Designing an antibody Fv against a cupin domain

A serine in a loop of the target, a cupin type-2 domain-containing protein from Bacillales, offers both its hydroxyl and its backbone for hydrogen bonding. The heavy chain of the starting antibody Fv gathers around it, while the light chain reaches a nearby tyrosine and proline.

Target sequence: MEKKSVTTAKEYNQERFSKRIVFNEGGSTVFVLNFLPGQKLPAHKHSGTEVYLLILDGNGTFTINGTETGVTKDDVVHCSGEEEMSFENTGSTPVSLYVMLNKVPDERFVQNI

Starting Fv: VH: QVQLQESGPGLVAPSQSLSITCTVSGFSPTNYADNWVRQPPGKGLEWLGMIESNGRINYNSALKSRLSISKDNSKSQVFLKMNSLHTDDTARYYCARSDRGVMKYWGQGTTVTVSS VL: DIVLTQSPASLSASVGETVTITCRASGNLHNLVAWYQQKQGKSPQLLVYYVSKLADGVPSRFSGSGSGTQYSLKINSLQPDDFGSYYCQHNGEISTFGGGTKLEIK

All structures and binding changes here come from a computer model that predicts and evaluates interfaces, not from measurement. The prefixes H: and L: mark the binder's heavy and light chains, and unprefixed residues belong to the target. Numbering runs sequentially along each chain. Each design is built on, and compared with, the best design so far.

1. What happens with H:E52R, H:R56T and L:Y50F? The combination is computed to be strongly unfavorable. No reliable complex emerges, so the new contacts are unknown. H:Glu52 originally hydrogen-bonds to Asn59 and Ser92, and a longer, positive arginine may not fit there, though the other substitutions could share the blame.

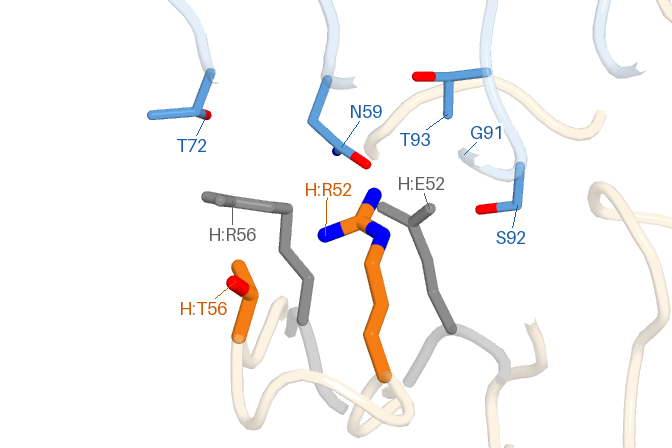
H:E52R and H:R56T are shown near Asn59, Thr72 and Ser92, with old side chains gray, new ones orange and target residues blue. Throughout, dashed lines are the polar contacts of just the one model drawn; the text goes by what most predictions agree on, which may be fewer bonds.

2. How do H:S53N, H:R100K and L:N91L fare? They are computed to be favorable, and all three carry forward. H:Asn53 now grazes Thr90, H:Lys100 rests on Pro37 as the arginine did, and L:Leu91 stays at the edge of Pro94. L:Glu93 stops packing against Gly58. These small shifts do not clearly explain the gain.

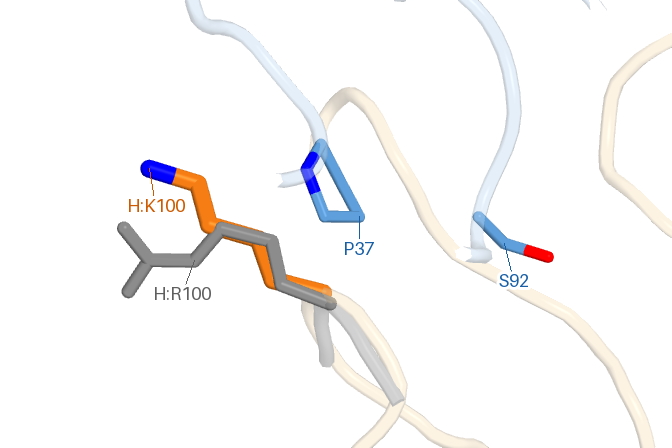
H:R100K is shown beside Pro37 and Ser92.

3. What follows from L:H30F, L:Y50Q and L:E93L? This design is computed to be very unfavorable, and it cannot be placed on the target with confidence. L:His30 had rested against Thr7, Lys10 and Tyr12 while hydrogen-bonding to the Lys10 backbone. Phenylalanine keeps a ring but cannot make that bond, which is one possible cause.

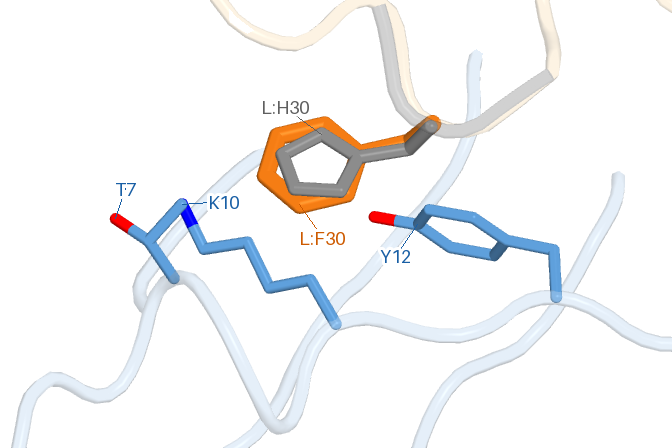
L:H30F is laid onto the earlier pose beside Thr7, Lys10 and Tyr12.

4. What about H:N31L, H:A33N and H:R56K? Together they are computed to be unfavorable. H:Leu31 still meets Pro37 but lacks the amide that bonded to the backbone of Asn89, Thr90 and Gly91, and H:Lys56 makes no lasting contact. H:Asn33 gains a bond to the Ser92 backbone, while H:Glu52 loses its own.

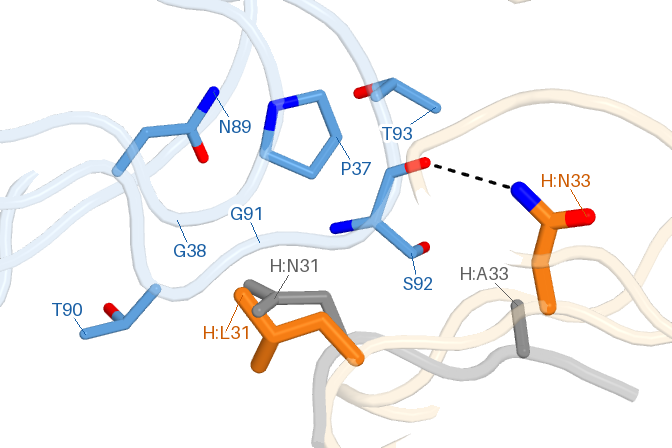
H:N31L and H:A33N appear with Pro37 and the stretch from Asn89 to Thr93.

5. Where do H:E52Q, H:G101L and L:L32M lead? The result is computed to be strongly unfavorable. H:Gln52 touches Ser92 without the earlier hydrogen bonds, H:Leu101 trades a backbone bond with Ser92 for packing, and L:Met32 leaves Tyr12 and Pro94 for Leu36. New bonds from H:Tyr32 and H:Asn53 apparently do not compensate.

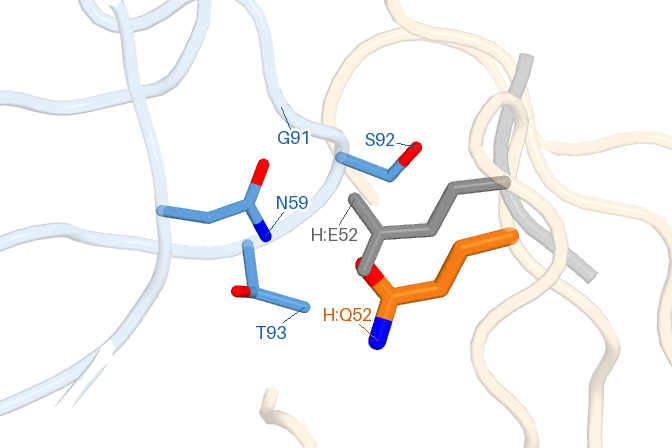
H:E52Q is drawn with Asn59 and Ser92.

6. What is the effect of H:N31E, L:K53L and L:G92S? It is computed to be unfavorable. H:Glu31 gives up the asparagine's bonds to the target backbone and brings a negative charge close to Glu88. Both light-chain positions keep their contacts, so the glutamate is the likeliest cause.

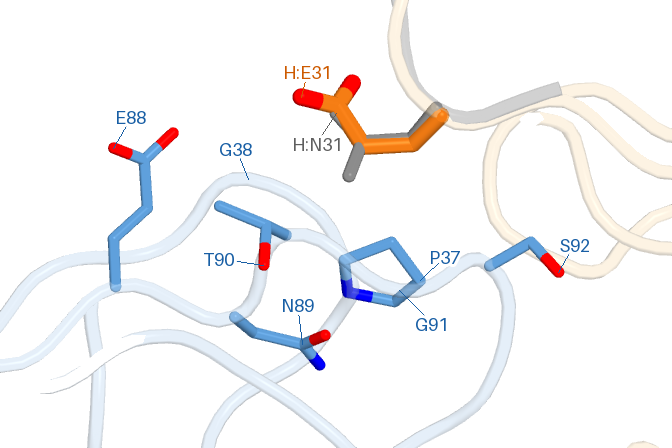
H:N31E is shown near Pro37, Gly38 and Glu88.

7. How does a design with H:N53F, L:L32Y and L:E93D compare? It is computed to be unfavorable by a wide margin, with no dependable bound structure. L:Leu32 had fitted against Tyr12 and Pro94, where a bulkier tyrosine might crowd the target, but the cause remains open.

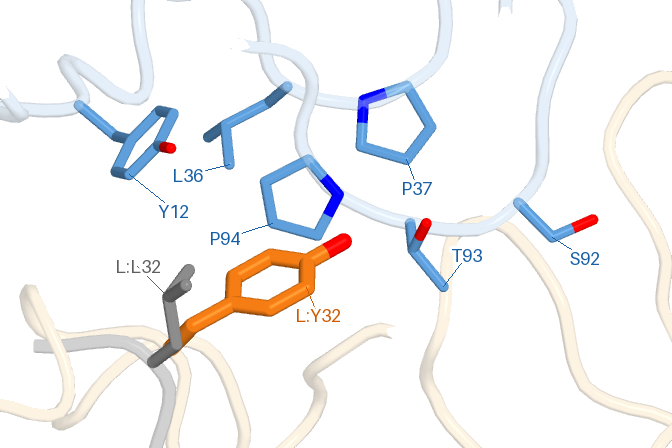
L:L32Y appears among Tyr12, Leu36 and Pro94.

8. What do H:E52Q, H:R56I and H:K100L bring? They are computed to be roughly neutral and are not kept. Here H:Gln52 retains the bonds to Asn59 and the Ser92 backbone, losing only the one to the serine hydroxyl. H:Ile56 loses the Thr72 bond but still lies against Asn59, and H:Leu100 covers Pro37. Charge at these positions therefore seems dispensable.

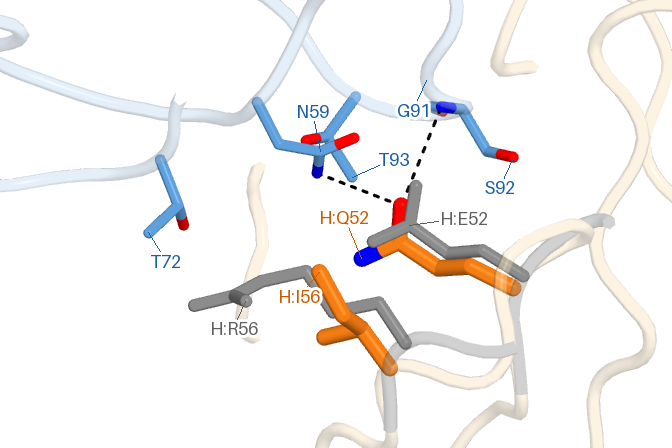
H:E52Q and H:R56I are shown with Asn59, Thr72 and Ser92.

9. What comes of H:N31T, L:L32I and L:Y50L? The set is computed to be very unfavorable. Both light-chain residues keep their packing partners. H:Thr31 keeps Pro37 but makes no bonds to the target backbone, perhaps because it is too short, and H:Glu52 loses its bond to the Ser92 hydroxyl.

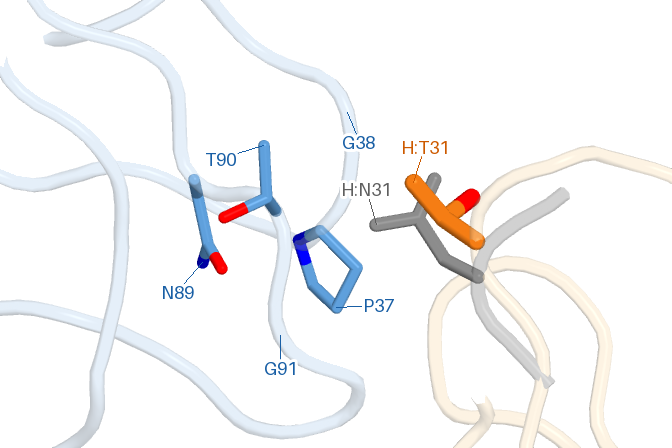
H:N31T is drawn beside Pro37, Asn89, Thr90 and Gly91.

10. What if H:N31R accompanies H:E52Q and H:K100L? This is computed to be unfavorable. H:Arg31 forms a salt bridge with Glu88 but abandons Pro37 and the backbone bonds, while H:Gln52 lacks the bond to Asn59. The latter two substitutions were tolerated in design 8, which points toward the arginine without isolating it.

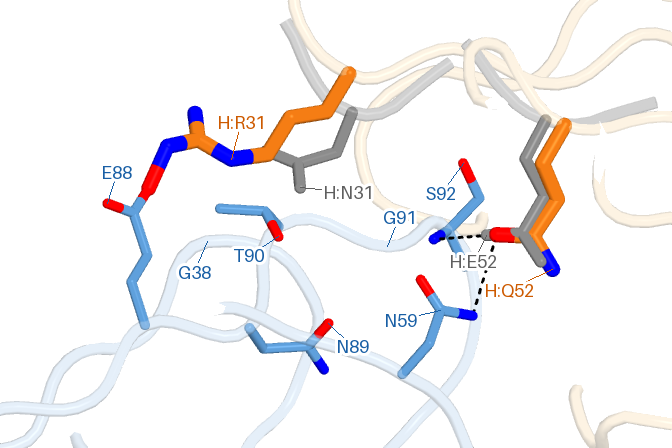
H:N31R and H:E52Q appear with Gly38, Asn59, Glu88 and Ser92.

11. How do H:Y32T, H:M50H and H:R56L turn out? They are computed to be favorable, giving a new best design so far. H:Leu56 keeps the packing against Asn59 without the Thr72 bond, and H:Thr32 and H:His50, like their predecessors, only brush the Ser92 loop. H:Thr30 now settles against Thr90, as H:Asn31 loses its bond to that residue's backbone. A snugger loop fit is plausible, but no single substitution can take the credit.

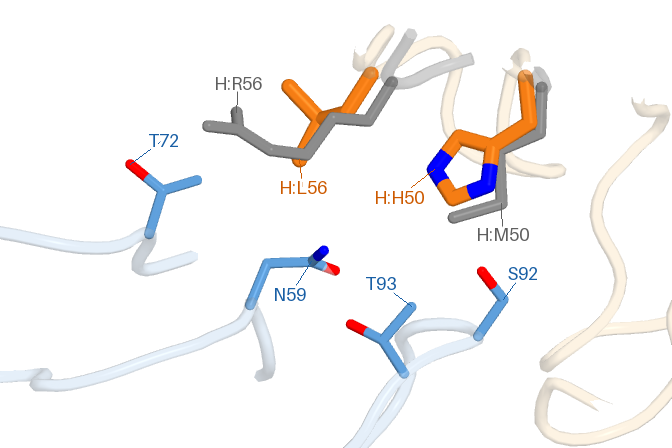
H:R56L and H:M50H are shown near Asn59, Thr72, Ser92 and Thr93.

12. What results from H:N31Y, H:A33T and L:H30I? The design is computed to be strongly unfavorable. H:Tyr31 leans on Thr90 without bonding to the backbone, and L:Ile30 keeps only Tyr12 among the histidine's partners. H:Thr33 gains a bond to Ser92, but H:Gly101 loses one, so the grip of both chains appears disturbed.

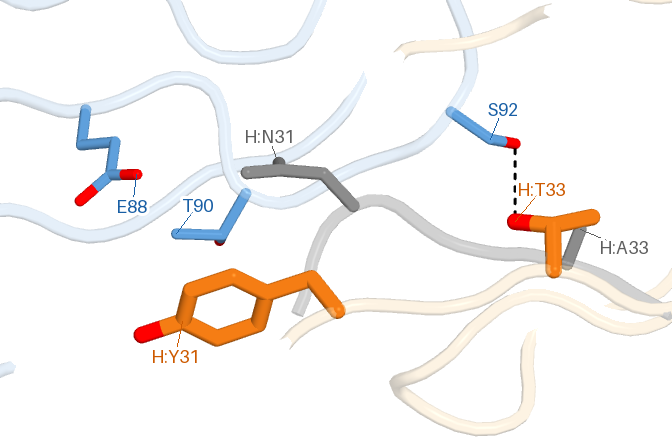
H:N31Y and H:A33T are shown with Glu88, Thr90 and Ser92, with the old binder laid onto the new pose.

13. And H:K100Q, L:L32I and L:Y50P? These are computed to be unfavorable. H:Gln100 only skims Pro37, L:Ile32 loses Pro94, and L:Pro50 loses Leu36. Each covers less of the target's nonpolar surface, which probably accounts for the decline.

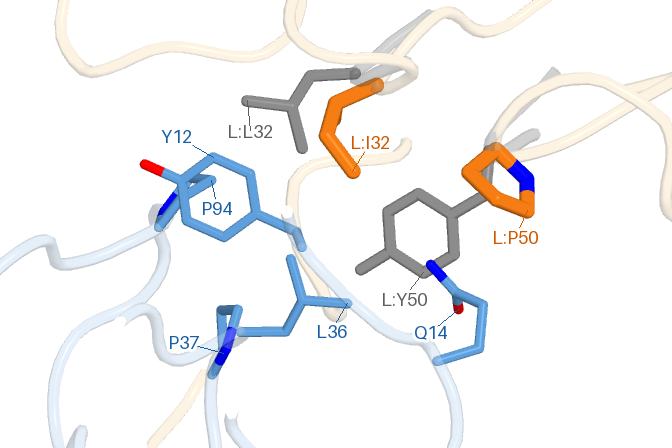
L:L32I and L:Y50P appear with Tyr12, Gln14, Leu36 and Pro94.

14. What changes with H:N31Y, H:E52N and H:N54L? The outcome is computed to be very unfavorable. H:Tyr31 bonds to Glu88 instead of the Asn89 and Gly91 backbone. The shorter H:Asn52 and nonpolar H:Leu54 make only faint contact, removing their positions' hydrogen bonds around Asn59 and Ser92.

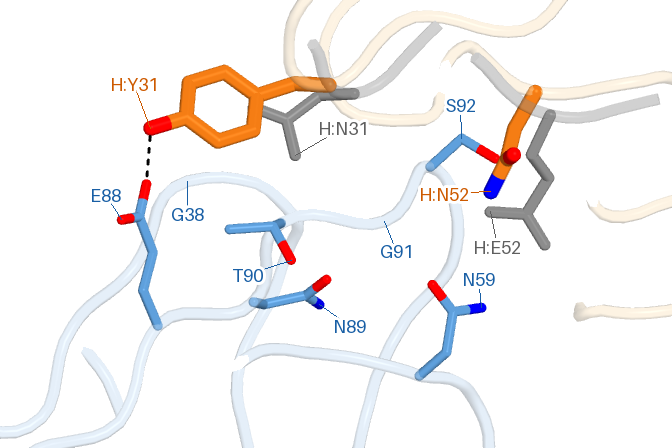
H:N31Y and H:E52N are drawn near Asn59, Glu88 and Ser92.

15. How does the Fv respond to H:E52F, L:H30L and L:L91I? The change is computed to be strongly unfavorable. H:Phe52 rests on Thr93 with no bonds to Asn59 or Ser92, and L:Leu30 loses Thr7 and the Lys10 backbone bond. L:Ile91 remains peripheral. Nonpolar packing seems a poor substitute for these polar contacts.

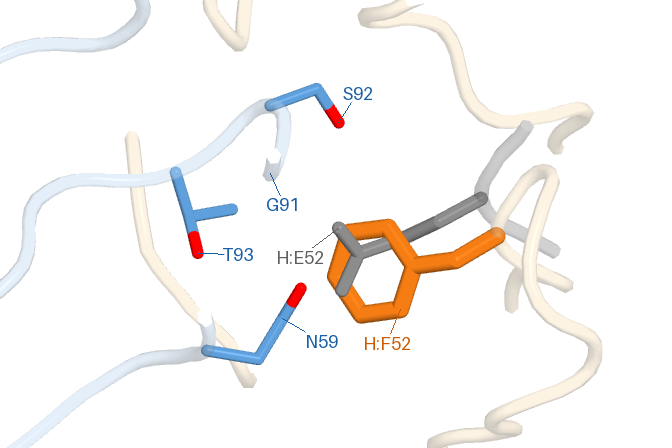
H:E52F is shown with Asn59, Ser92 and Thr93.

16. What happens with H:E52R, L:H30S and L:E93Y? They are computed to be highly unfavorable, and no trustworthy complex is predicted. All three replaced residues had made hydrogen bonds, L:Glu93 to the Gly58 backbone. The parallel with design 1 casts suspicion on H:Arg52 but does not single it out.

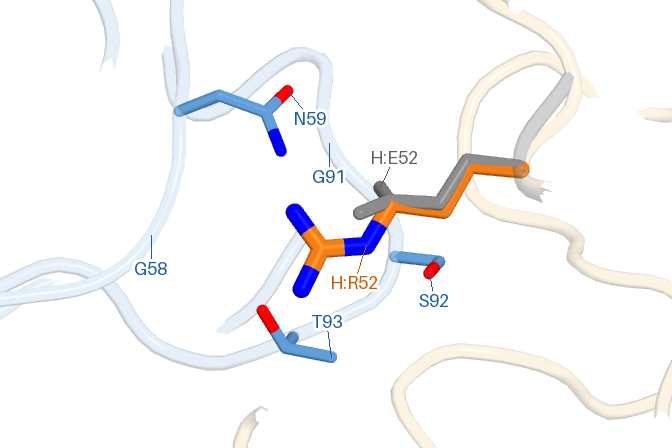
H:E52R is laid onto the earlier pose near Gly58, Asn59 and Ser92.

17. Where do H:G101E, L:N28S and L:G92Q leave the design? The effect is computed to be about neutral, and they are not adopted. H:Glu101 preserves the backbone bond with Ser92 and adds packing against Pro37 and Pro94, with no evident net benefit. Both light-chain positions stay at the fringe of the interface.

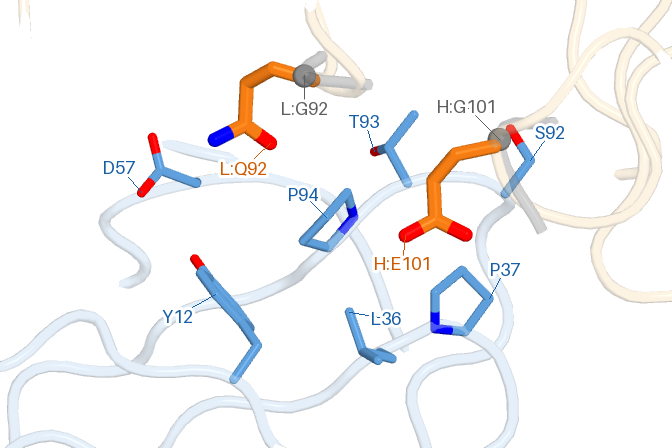
H:G101E and L:G92Q appear with Tyr12, Pro37, Ser92 and Pro94.

18. What about H:N31K, H:H50M and H:E52Q? This combination is computed to be strongly unfavorable. H:Lys31 exchanges Pro37 and the backbone bonds for a salt bridge with Glu88, and H:Gln52 loses Asn59. The restored H:Met50 meets Thr93, but H:Lys100 leaves Pro37 and H:Gly101 loses its Ser92 bond, suggesting a wider disturbance.

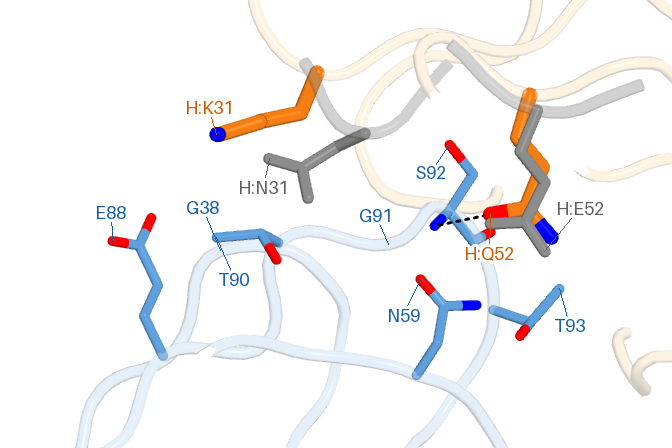
H:N31K and H:E52Q are shown near Asn59, Glu88 and Ser92.

Design 11 is the best overall, carrying H:Y32T, H:M50H, H:S53N, H:R56L, H:R100K and L:N91L. Its predicted binding is far better than that of the starting Fv, and its interface is modelled with confidence.

Final Fv: VH: QVQLQESGPGLVAPSQSLSITCTVSGFSPTNTADNWVRQPPGKGLEWLGHIENNGLINYNSALKSRLSISKDNSKSQVFLKMNSLHTDDTARYYCARSDKGVMKYWGQGTTVTVSS VL: DIVLTQSPASLSASVGETVTITCRASGNLHNLVAWYQQKQGKSPQLLVYYVSKLADGVPSRFSGSGSGTQYSLKINSLQPDDFGSYYCQHLGEISTFGGGTKLEIK

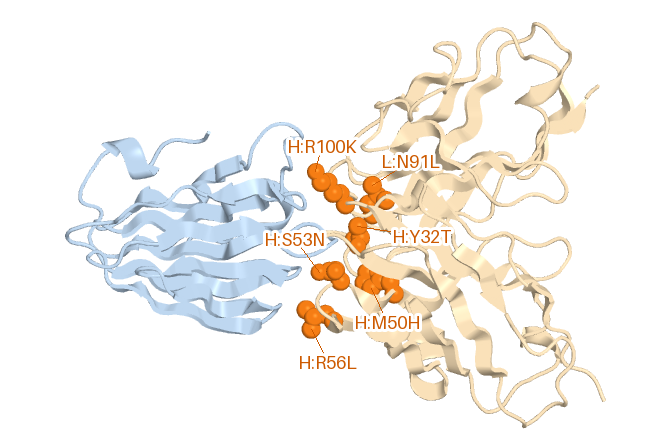
The whole final complex shows the target in pale blue and the binder in pale orange, with side chains that differ from the start as orange spheres.

What does this target want from a binder? Substitutions came in groups, so each preference is an inference. The predictions favor close hydrogen bonding to the stretch from Asn89 to Ser92 and to Asn59. They favor asparagine at H:31, whose amide reaches the target backbone: every design replacing it fares worse, even with a salt bridge to Glu88. They favor glutamate at H:52, supported by H:Asn54, and glutamine is tolerated only in the design where it keeps the Asn59 bond. H:101 should preserve its backbone bond with Ser92, as glycine and glutamate do.

Around this polar core, the predictions favor packing: H:Thr30 on Thr90, a nonpolar side chain such as leucine at H:56 on Asn59, and lysine or leucine at H:100 on Pro37. In the light chain they favor L:His30, which both packs and bonds at Lys10, L:Leu32 against Tyr12 and Pro94, and L:Tyr50 across Gln14 and Leu36. They argue against arginine, phenylalanine or asparagine at H:52, and against trading the central hydrogen bonds for bulk or charge. The predicted gains come from adjusting the surrounding residues while those anchors stay in place.